# Designing a Minibinder Against CutA, One Mutation at a Time

Our target today is CutA, the divalent-cation tolerance protein, from an alphaproteobacterium. CutA proteins are small bacterial proteins linked to tolerance of metal ions.

The target sequence: MTEIVTVEILCPDTETATRIAGAALDRRLAACANIGAGVTSHYTWQGMRECASETPLFLKTRATLFRPLAALARHLHPYDLPCILAHPATMVTEDYRDWVLSETESGA

The starting binder, 68 residues long: GEDSEFEEALEEFLEFAQRELEEYEADGSEDEEELEEFMEVLMDLFEDWIEERMRRRRSGRQSSRRHH

A model of the two together, with the target as the first chain:
């Protein structure tokens, strides 16, 4: 059973990524946030090929917090259908796992 | 009026919360502590949600259907 996930969120800009990261950390819904360099996204949307610059955000958290974290992210994200998904950490060093669990404890 | 704007924002929040609850329930969690944390986040978002949606409506809210 996977305890830790990395949640990937693609944001339209760094400001959005920073707002989501801060809100998630303040609520202890994630232990760590990584905001990456911009990427070029290519996709087909409503029959049209589009290309956009986006800012990736990665959040380390408990698998059990995915849904509340996703709800927060949707609230703050300007898209109707944002990219929000989780990558299970099938192997994690023990001290890092313990740290993530500690930072995402309710009421801590 | 303002009552109509509030009612629309409230309806949007209830639809949002219902969708989030359905996804949570589909994950199959039976842990009471996890449910409490989830509900606390939804309640915490309520006031922010109302203010954010009312601000967007007054400023000519933009909606994007893009993914990525």
């Amino acid at each position: 059973m996977t305890e830790i996930v990395t949640v990937e969120i693609l944001c339209p800009d760094t400001e959005t990524a920073t707002r989501i990261a801060g809100a998630a950390l303040d609520r202890r819904l994630a232990a760590c946030a990584n905001i990456g360099a911009g990427v070029t996204s290519h996709y087909t949307w409503q029959g049209m090929r589009e290309c956009a610059s986006e800012t990736p955000l990665f959040l380390k958290t408990r698998a059990t917090l995915f849904r509340p974290l996703a709800a927060l992210a949707r609230h703050l994200h300007p898209y109707d259908l944002p990219c929000i998904l989780a990558h299970p950490a099938t192997m994690v060093t023990e001290d890092y796992r313990d740290w993530v669990l500690s930072e995402t404890e309710s009421g801590a | 009026g303002e009552d109509s704007e509030f009612e629309e924002a409230l309806e949007e929040f209830l639809e949002f919360a219902q969708r989030e609850l359905e996804e949570y329930e589909a994950d199959g969690s039976e842990d009471e502590e996890e449910l409490e944390e989830f509900m606390e986040v939804l309640m915490d978002l309520f006031e922010d949600w109302i203010e954010e949606r009312m601000r967007r409506r007054r400023s000519g809210r933009q909606s994007s259907r893009r993914h990525h």

A model judges every interface here in silico, so structures and outcomes alike are computed, not measured.

Look at the site first. One face of the target is helical and rich in positive charge: Arg27, Arg67 and Arg74, with His75 close by. Between those charges lie greasier residues, among them Leu65, Pro68, Ala71 and Leu72. Beside the helices is a patch of strand and loop with Tyr43, Trp45, Tyr79, Leu81 and Cys83.

The binder meets the helical face with two helices of its own and lays its C-terminal tail over the strands and loops. In each trial, mutations go into the running best, and the result is compared with it.

## Trial 1: E20A and D27S

With E20A and D27S installed, the binder will prove an inferior binder, by the model's prediction, and the start remains the running best. Both positions are on the binder's first helix. Glu20 packs on the target's Ala71 and Arg74 and forms a salt bridge with Arg74; Asp27 does the same kind of job on Arg67. The model settles on no clear placement for either new side chain. A likely reason is lost charge: neither alanine nor serine can pair with an arginine as an acid does.

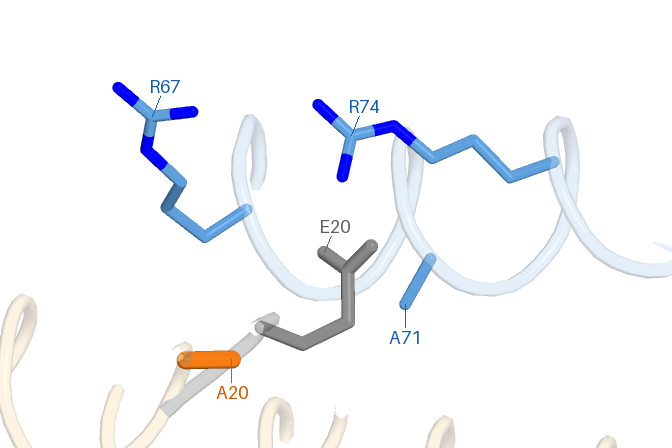
The binder's E20A mutation (old side chain gray, new one orange), laid onto the earlier design's pose, with the target's Arg67, Ala71 and Arg74 in blue. Dashes in these pictures mark polar contacts in a single prediction; only those that persist from model to model count as bonds in the text.

## Trial 2: D48N and R66Y

The variant with D48N and R66Y is likely to bind the target less avidly than the running best, the model predicts, so neither mutation is kept. Asp48, on the second helix, makes a salt bridge with the target's Arg27 and packs on His75. Arg66, in the tail, packs on Tyr43 and Trp45 and hydrogen-bonds to Tyr79. The new contacts are unresolved. Losing the negative charge at 48 may matter, but the pair cannot tell us which mutation does the harm.

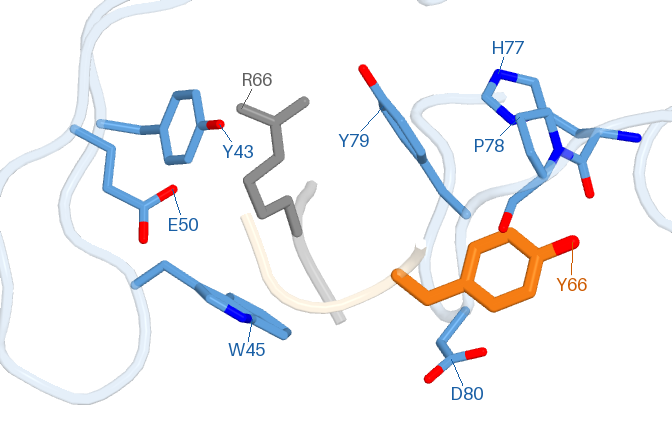
The binder's R66Y mutation, laid onto the earlier design's pose, with the target's Tyr43, Trp45, Glu50, His77, Pro78, Tyr79 and Asp80.

## Trial 3: F16L and E23Y

It seems, in the model's prediction, that the variant with F16L and E23Y binds the target far less strongly than the running best. The start stays in place. On the first helix, Phe16 lies against the target's Ala71 and Arg74, while Glu23 packs on Arg67 and bridges to both Arg67 and Arg74. Neither replacement gets a dependable pose. Tyrosine brings no negative charge to those two arginines, and leucine has no aromatic ring; either loss could contribute.

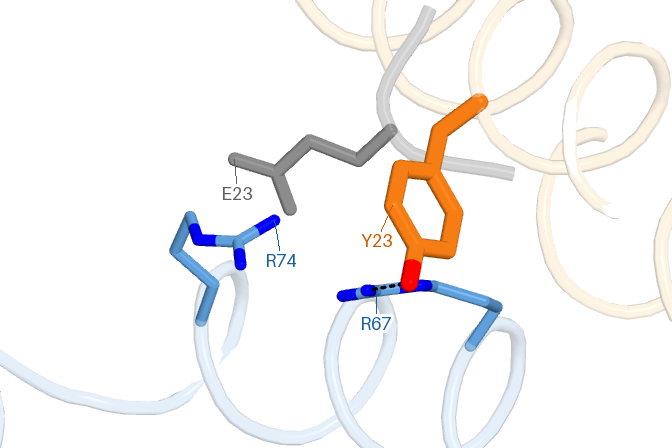
The binder's E23Y mutation, with the target's Arg67 and Arg74.

## Trial 4: F38Y and R66V

F38Y with R66V: a much worse binder, on the model's prediction, and the running best is unchanged. Phe38, on the second helix, rests on the target's Arg67 and Pro68. Arg66 is the tail residue we met in Trial 2, touching Tyr43, Trp45 and Tyr79. The model is unsure where both new side chains go. Tyrosine adds a polar hydroxyl at 38, and valine gives up the arginine's reach and hydrogen bonding at 66. Either could hurt, and nothing here separates them.

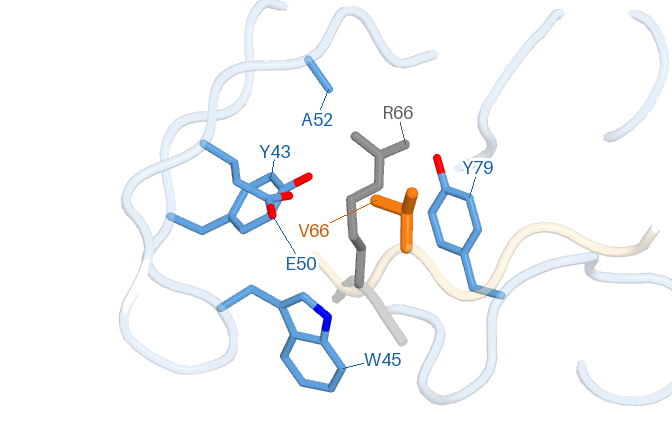
The binder's R66V mutation, with the target's Tyr43, Trp45, Glu50, Ala52 and Tyr79.

## Trial 5: R66M

With R66M installed, the binder will prove an equivalent binder, the model predicts, and the starting residue is retained. This time the tail position changes alone. Arginine's packing on Tyr43 and Trp45 and its hydrogen bond to Tyr79 give way to methionine packing on Tyr79. Nearby, the binder's His68 loses its contact with Cys83. Methionine is long and greasy, which plausibly lets it make up on one aromatic residue what it gives up elsewhere.

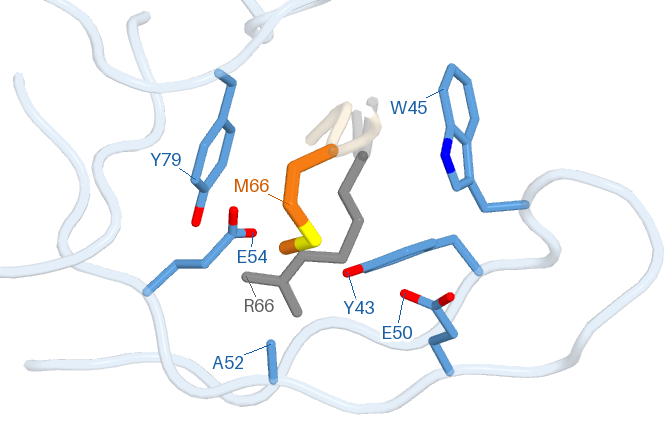
The binder's R66M mutation, with the target's Tyr43, Trp45, Glu50, Ala52, Glu54 and Tyr79.

## Trial 6: D27E and D44L

The variant with D27E and D44L is likely to bind the target far less avidly than the running best, in the model's estimate, and it is set aside. Asp27 bridges to the target's Arg67. Asp44, on the second helix, bridges to Arg27. Neither new side chain is placed with confidence. D27E keeps the charge but lengthens the side chain; D44L puts a greasy group where an arginine had a charged partner. The second looks the harsher change, though that is only an inference from a pair.

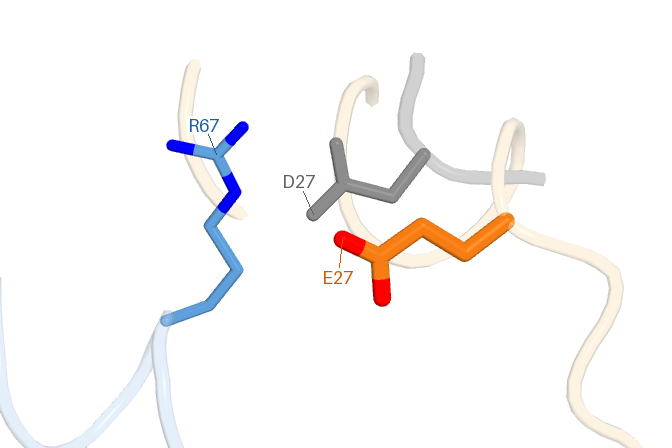
The binder's D27E mutation, with the target's Arg67.

## Trial 7: E20N and D44S

It seems that the variant with E20N and D44S binds the target more strongly than the running best, according to the prediction, and it becomes the new running best. Asn20 still packs on the target's Ala71 and swaps the salt bridge with Arg74 for a hydrogen bond. Ser44 makes only faint contact with Arg27, where aspartate had a salt bridge. The tail's His67 also lets go of Leu81. Both new residues stay polar, which suits arginine neighbors, but the contacts do not explain why giving up two charges should help.

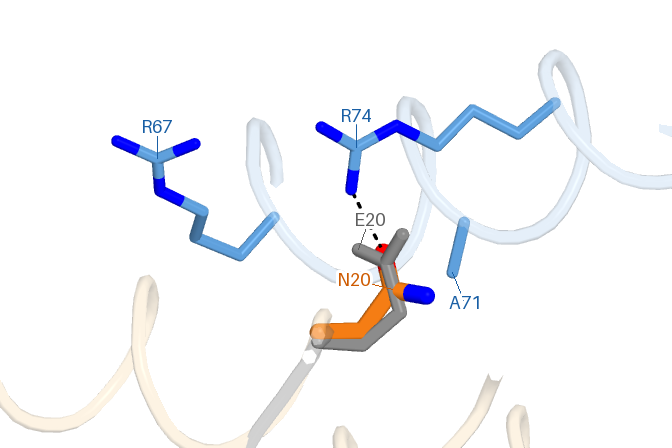
The binder's E20N mutation, with the target's Arg67, Ala71 and Arg74.

## Trial 8: F38L

F38L: a better binder, the model predicts, and it is carried forward. This is a single mutation, so the credit is its own. Leu38 packs on the target's Arg67 and Pro68, just as phenylalanine did. The difference shows among its neighbors on the second helix: Glu37 now reaches Pro68, and Val41 reaches Leu72. Leucine is smaller than phenylalanine and just as greasy, so it may leave room for the helix to sit more snugly.

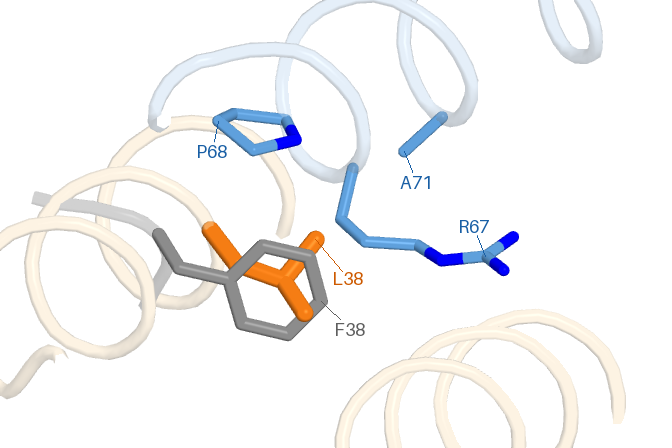
The binder's F38L mutation, with the target's Arg67, Pro68 and Ala71.

## Trial 9: E34A and E37V

With E34A and E37V installed, the binder will prove a superior binder, on the model's prediction, and both mutations join the running best. Before the change, Glu34 packs on the target's Thr64 and Arg67, and Glu37 on Leu65 and Pro68. Ala34 keeps Thr64 but drops Arg67; Val37 keeps both its partners. In the tail, Arg66 gains a backbone-to-backbone hydrogen bond with Asp80, and His68 packs on Tyr43. Valine is probably better company than a charged acid for leucine and proline, though the two mutations arrive together.

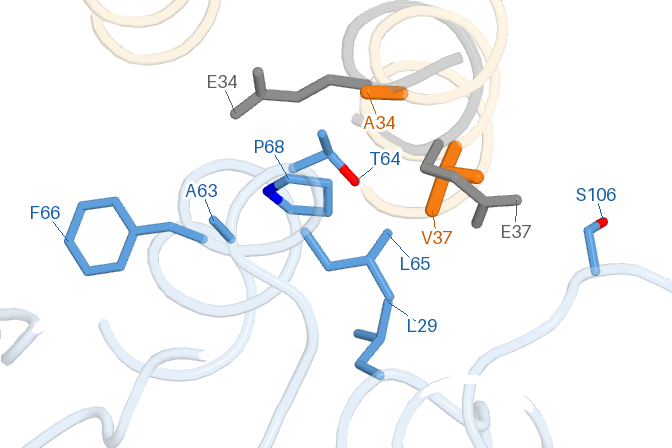
The binder's E34A and E37V mutations, with the target's Leu29, Ala63, Thr64, Leu65, Phe66, Pro68 and Ser106.

## Trial 10: R66W and H67I

The variant with R66W and H67I is likely to bind the target about as well as the running best, the model estimates, so the tail stays as it was. Arg66 was packing on Tyr79 and sharing its backbone hydrogen bond with Asp80; Trp66 packs on Trp45 instead. His67 had a hydrogen bond to Trp45 as well as packing on it. Ile67 keeps the packing and adds Leu81. It looks like a trade, with greasy contact gained and hydrogen bonds lost.

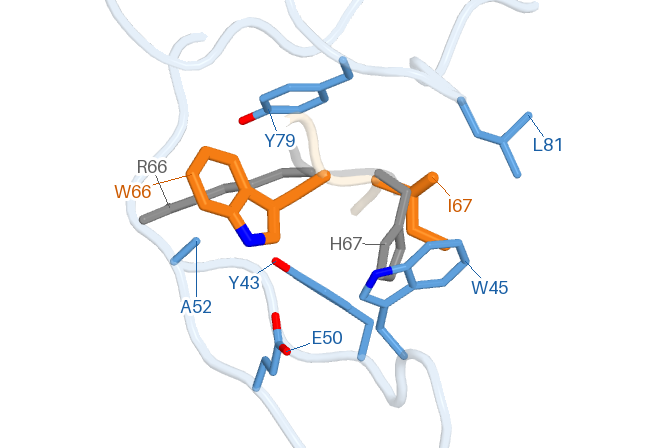
The binder's R66W and H67I mutations, with the target's Tyr43, Trp45, Glu50, Ala52, Tyr79 and Leu81.

## Trial 11: D48N

It seems that the D48N variant binds the target less strongly than the running best, by the model's reckoning, and Asp48 stays. Here the mutation from Trial 2 stands alone. In the running best, Asp48 packs on the target's His75 and hydrogen-bonds to it; Asn48 hardly meets it. The tail suffers too, as Arg66 loses its backbone bond with Asp80 and His67 its packing on Trp45. Asparagine is nearly the same size as aspartate, so the missing negative charge is the likeliest cause.

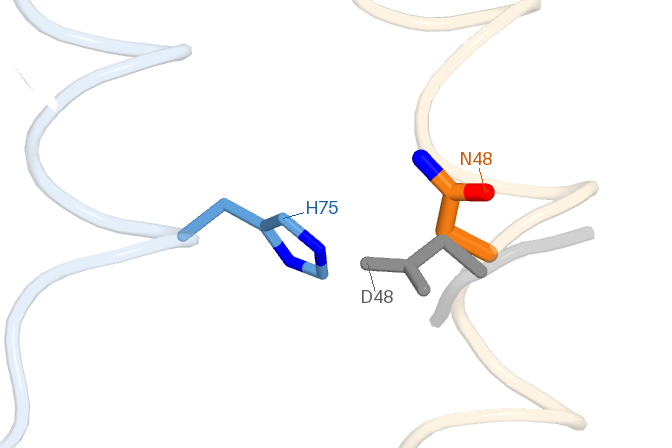
The binder's D48N mutation, with the target's His75.

## Trial 12: D27Y and S44M

D27Y with S44M: a far worse binder, in the model's prediction, and the running best holds. Asp27 has its salt bridge with the target's Arg67, and Ser44 now hydrogen-bonds to Arg27. Neither replacement finds a trustworthy position. Tyrosine cannot supply the negative charge, and methionine cannot supply the hydrogen bond, so each arginine probably loses a polar partner. How the damage divides between them is unknown.

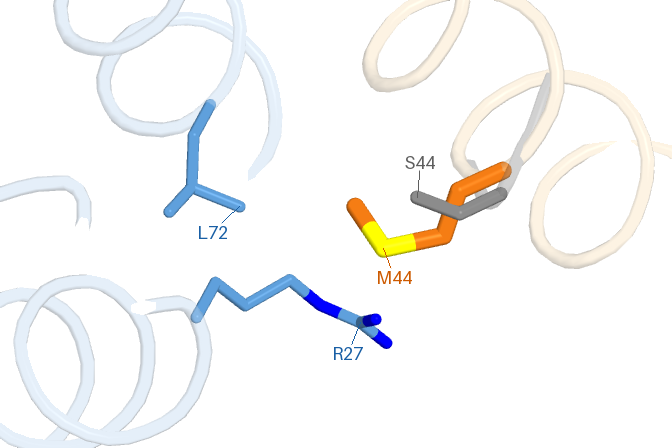
The binder's S44M mutation, with the target's Arg27 and Leu72.

## Trial 13: F16L and N20Q

With F16L and N20Q installed, the binder will prove a far inferior binder, the model predicts, and neither is adopted. Phe16 is packing on the target's Ala71, Arg74 and His75. Asn20 packs on Ala71 and hydrogen-bonds to Arg74. The new contacts cannot be read reliably. Glutamine keeps the same polar group on a longer side chain, so size may be the trouble there, while leucine again lacks the aromatic ring. The pair leaves both possibilities open.

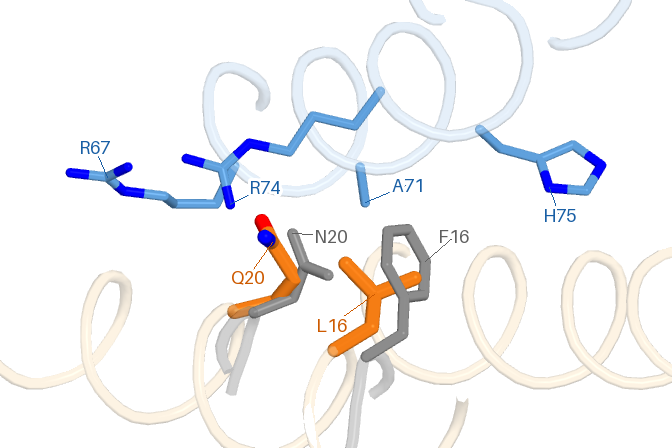
The binder's F16L and N20Q mutations, with the target's Arg67, Ala71, Arg74 and His75.

## Trial 14: N20M and L38D

The variant with N20M and L38D is likely to bind the target much less avidly than the running best, on the model's prediction, and it goes no further. Asn20 holds the target's Ala71 and Arg74, and Leu38 packs on Arg67 and Pro68. Again the new side chains have no settled pose. Methionine gives up the hydrogen bond to Arg74. Aspartate could in principle attract Arg67, but it is a poor match for Pro68, and burying its charge there may be costly.

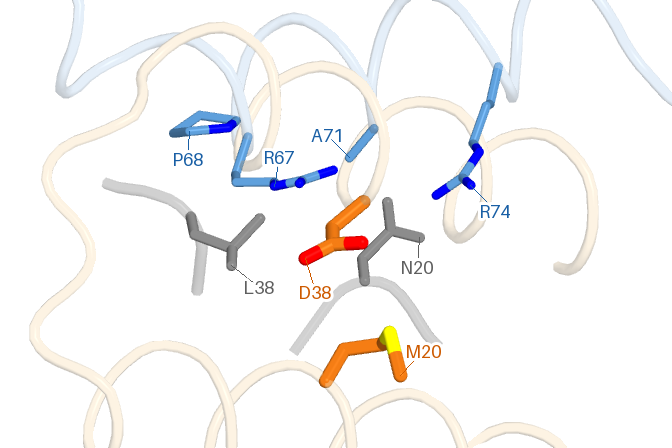
The binder's N20M and L38D mutations, laid onto the earlier design's pose, with the target's Arg67, Pro68, Ala71 and Arg74.

## Trial 15: E23D and H67N

It seems, from the model's prediction, that the variant with E23D and H67N binds the target less strongly than the running best, which therefore stands. Asp23 keeps everything Glu23 had: packing on the target's Arg67 and salt bridges with Arg67 and Arg74. In the tail, Asn67 still packs on Trp45 and adds Leu81, but loses the hydrogen bond to Trp45, and Arg66 loses its backbone bond with Asp80. Those lost hydrogen bonds may account for the drop, though a shorter acid at 23 could also play a part.

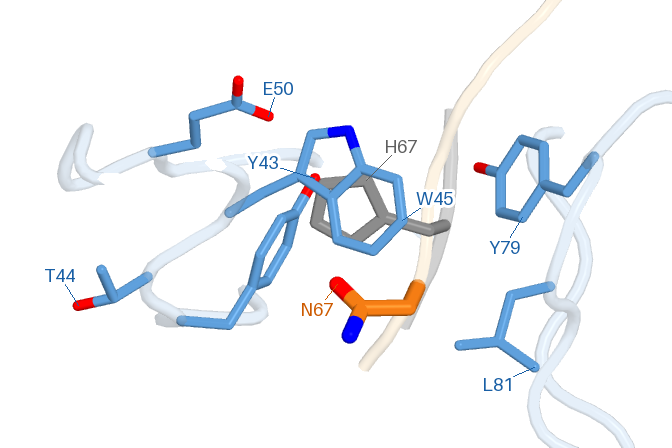
The binder's H67N mutation, with the target's Tyr43, Thr44, Trp45, Glu50, Tyr79 and Leu81.

## Trial 16: Y24F and W49F

Y24F with W49F: a better binder, the model predicts, and both are carried forward. Phe24 packs on the target's Arg67 as tyrosine did, and Phe49 packs on His75 as tryptophan did. In the tail, His68 gains Cys83 while Arg66 loses its backbone bond with Asp80. An aromatic ring is kept at both positions, which fits the unchanged packing. The contacts do not really explain the gain.

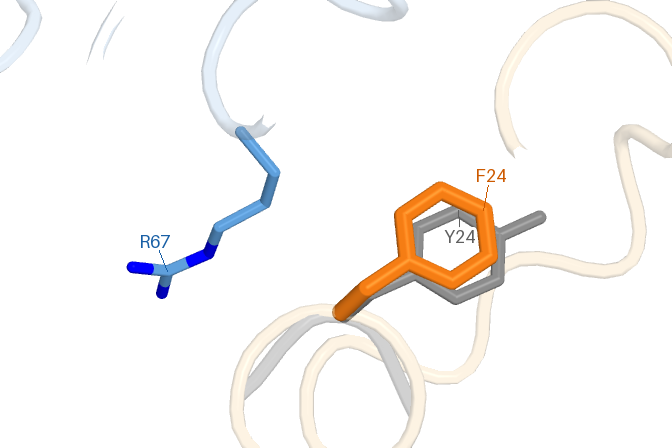
The binder's Y24F mutation, with the target's Arg67.

## Trial 17: F46R and H68Q

With F46R and H68Q installed, the binder will prove a far inferior binder, in the model's prediction, and the running best is unchanged. Phe46, on the second helix, has no steady contact with the target, so the interface offers no account of its part. His68, at the end of the tail, packs on the target's Leu10, Tyr43, Glu54 and Cys83. Glutamine has no aromatic ring to lay on that mixed patch, which may be part of the loss. Neither new side chain is placed clearly.

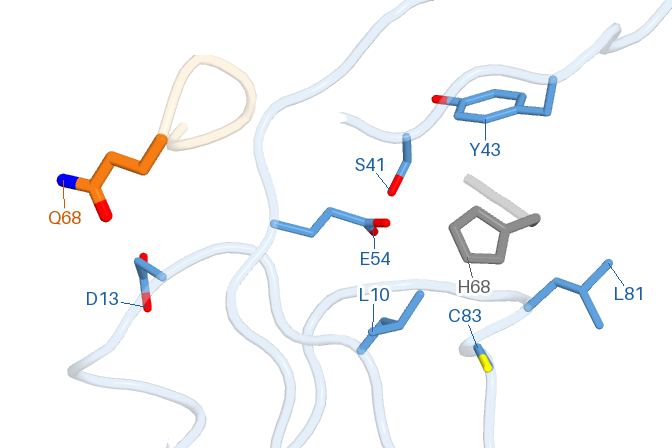
The binder's H68Q mutation, laid onto the earlier design's pose, with the target's Leu10, Asp13, Ser41, Tyr43, Glu54, Leu81 and Cys83.

## The Final Design

That was the last trial. The overall best is the design from Trial 16, carrying E20N, Y24F, E34A, E37V, F38L, D44S and W49F. It is predicted to bind far better than the start.

The final binder: GEDSEFEEALEEFLEFAQRNLEEFEADGSEDEEALEVLMEVLMSLFEDFIEERMRRRRSGRQSSRRHH

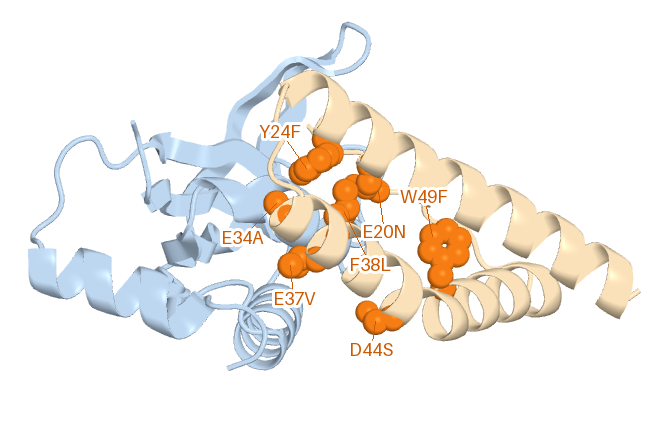
The whole final complex, target in pale blue and binder in pale orange, with the side chains that differ from the start shown as orange spheres.

## What This Target Wants from a Binder

The predictions favor a binder that answers the arginines selectively. Keep acids at 23 and 27, facing the target's Arg67 and Arg74; every replacement tried there sat in a losing pair, so the support is real but shared. Asp48 has firmer backing, because D48N loses on its own. More acid is not always better, though: asparagine at 20 and serine at 44, polar but uncharged, came in together with a predicted gain. Greasy replacements at 44 appeared only in pairs that fared far worse.

Between the charges, the predictions favor compact, greasy side chains. Leucine at 38 has the clearest support, since it won alone against the target's Arg67 and Pro68. Alanine at 34 and valine at 37 won as a pair near Thr64, Leu65 and Pro68. Aspartate at 38 is best avoided, with the caution that it was tried alongside another mutation.

Aromatic rings suit the edges of the helical face. Phenylalanine at 16 packs by Ala71, Arg74 and His75, and both pairs that replaced it with leucine fared far worse. Phenylalanine at 24 and 49 won jointly, over Arg67 and His75.

In the tail, His68 covers Leu10, Tyr43, Glu54 and Cys83 and is worth keeping, though its one replacement was also paired. Position 66 is more forgiving: methionine alone changed little, and so did tryptophan alongside a change at 67. Whether any of these designs truly binds is a question for the bench.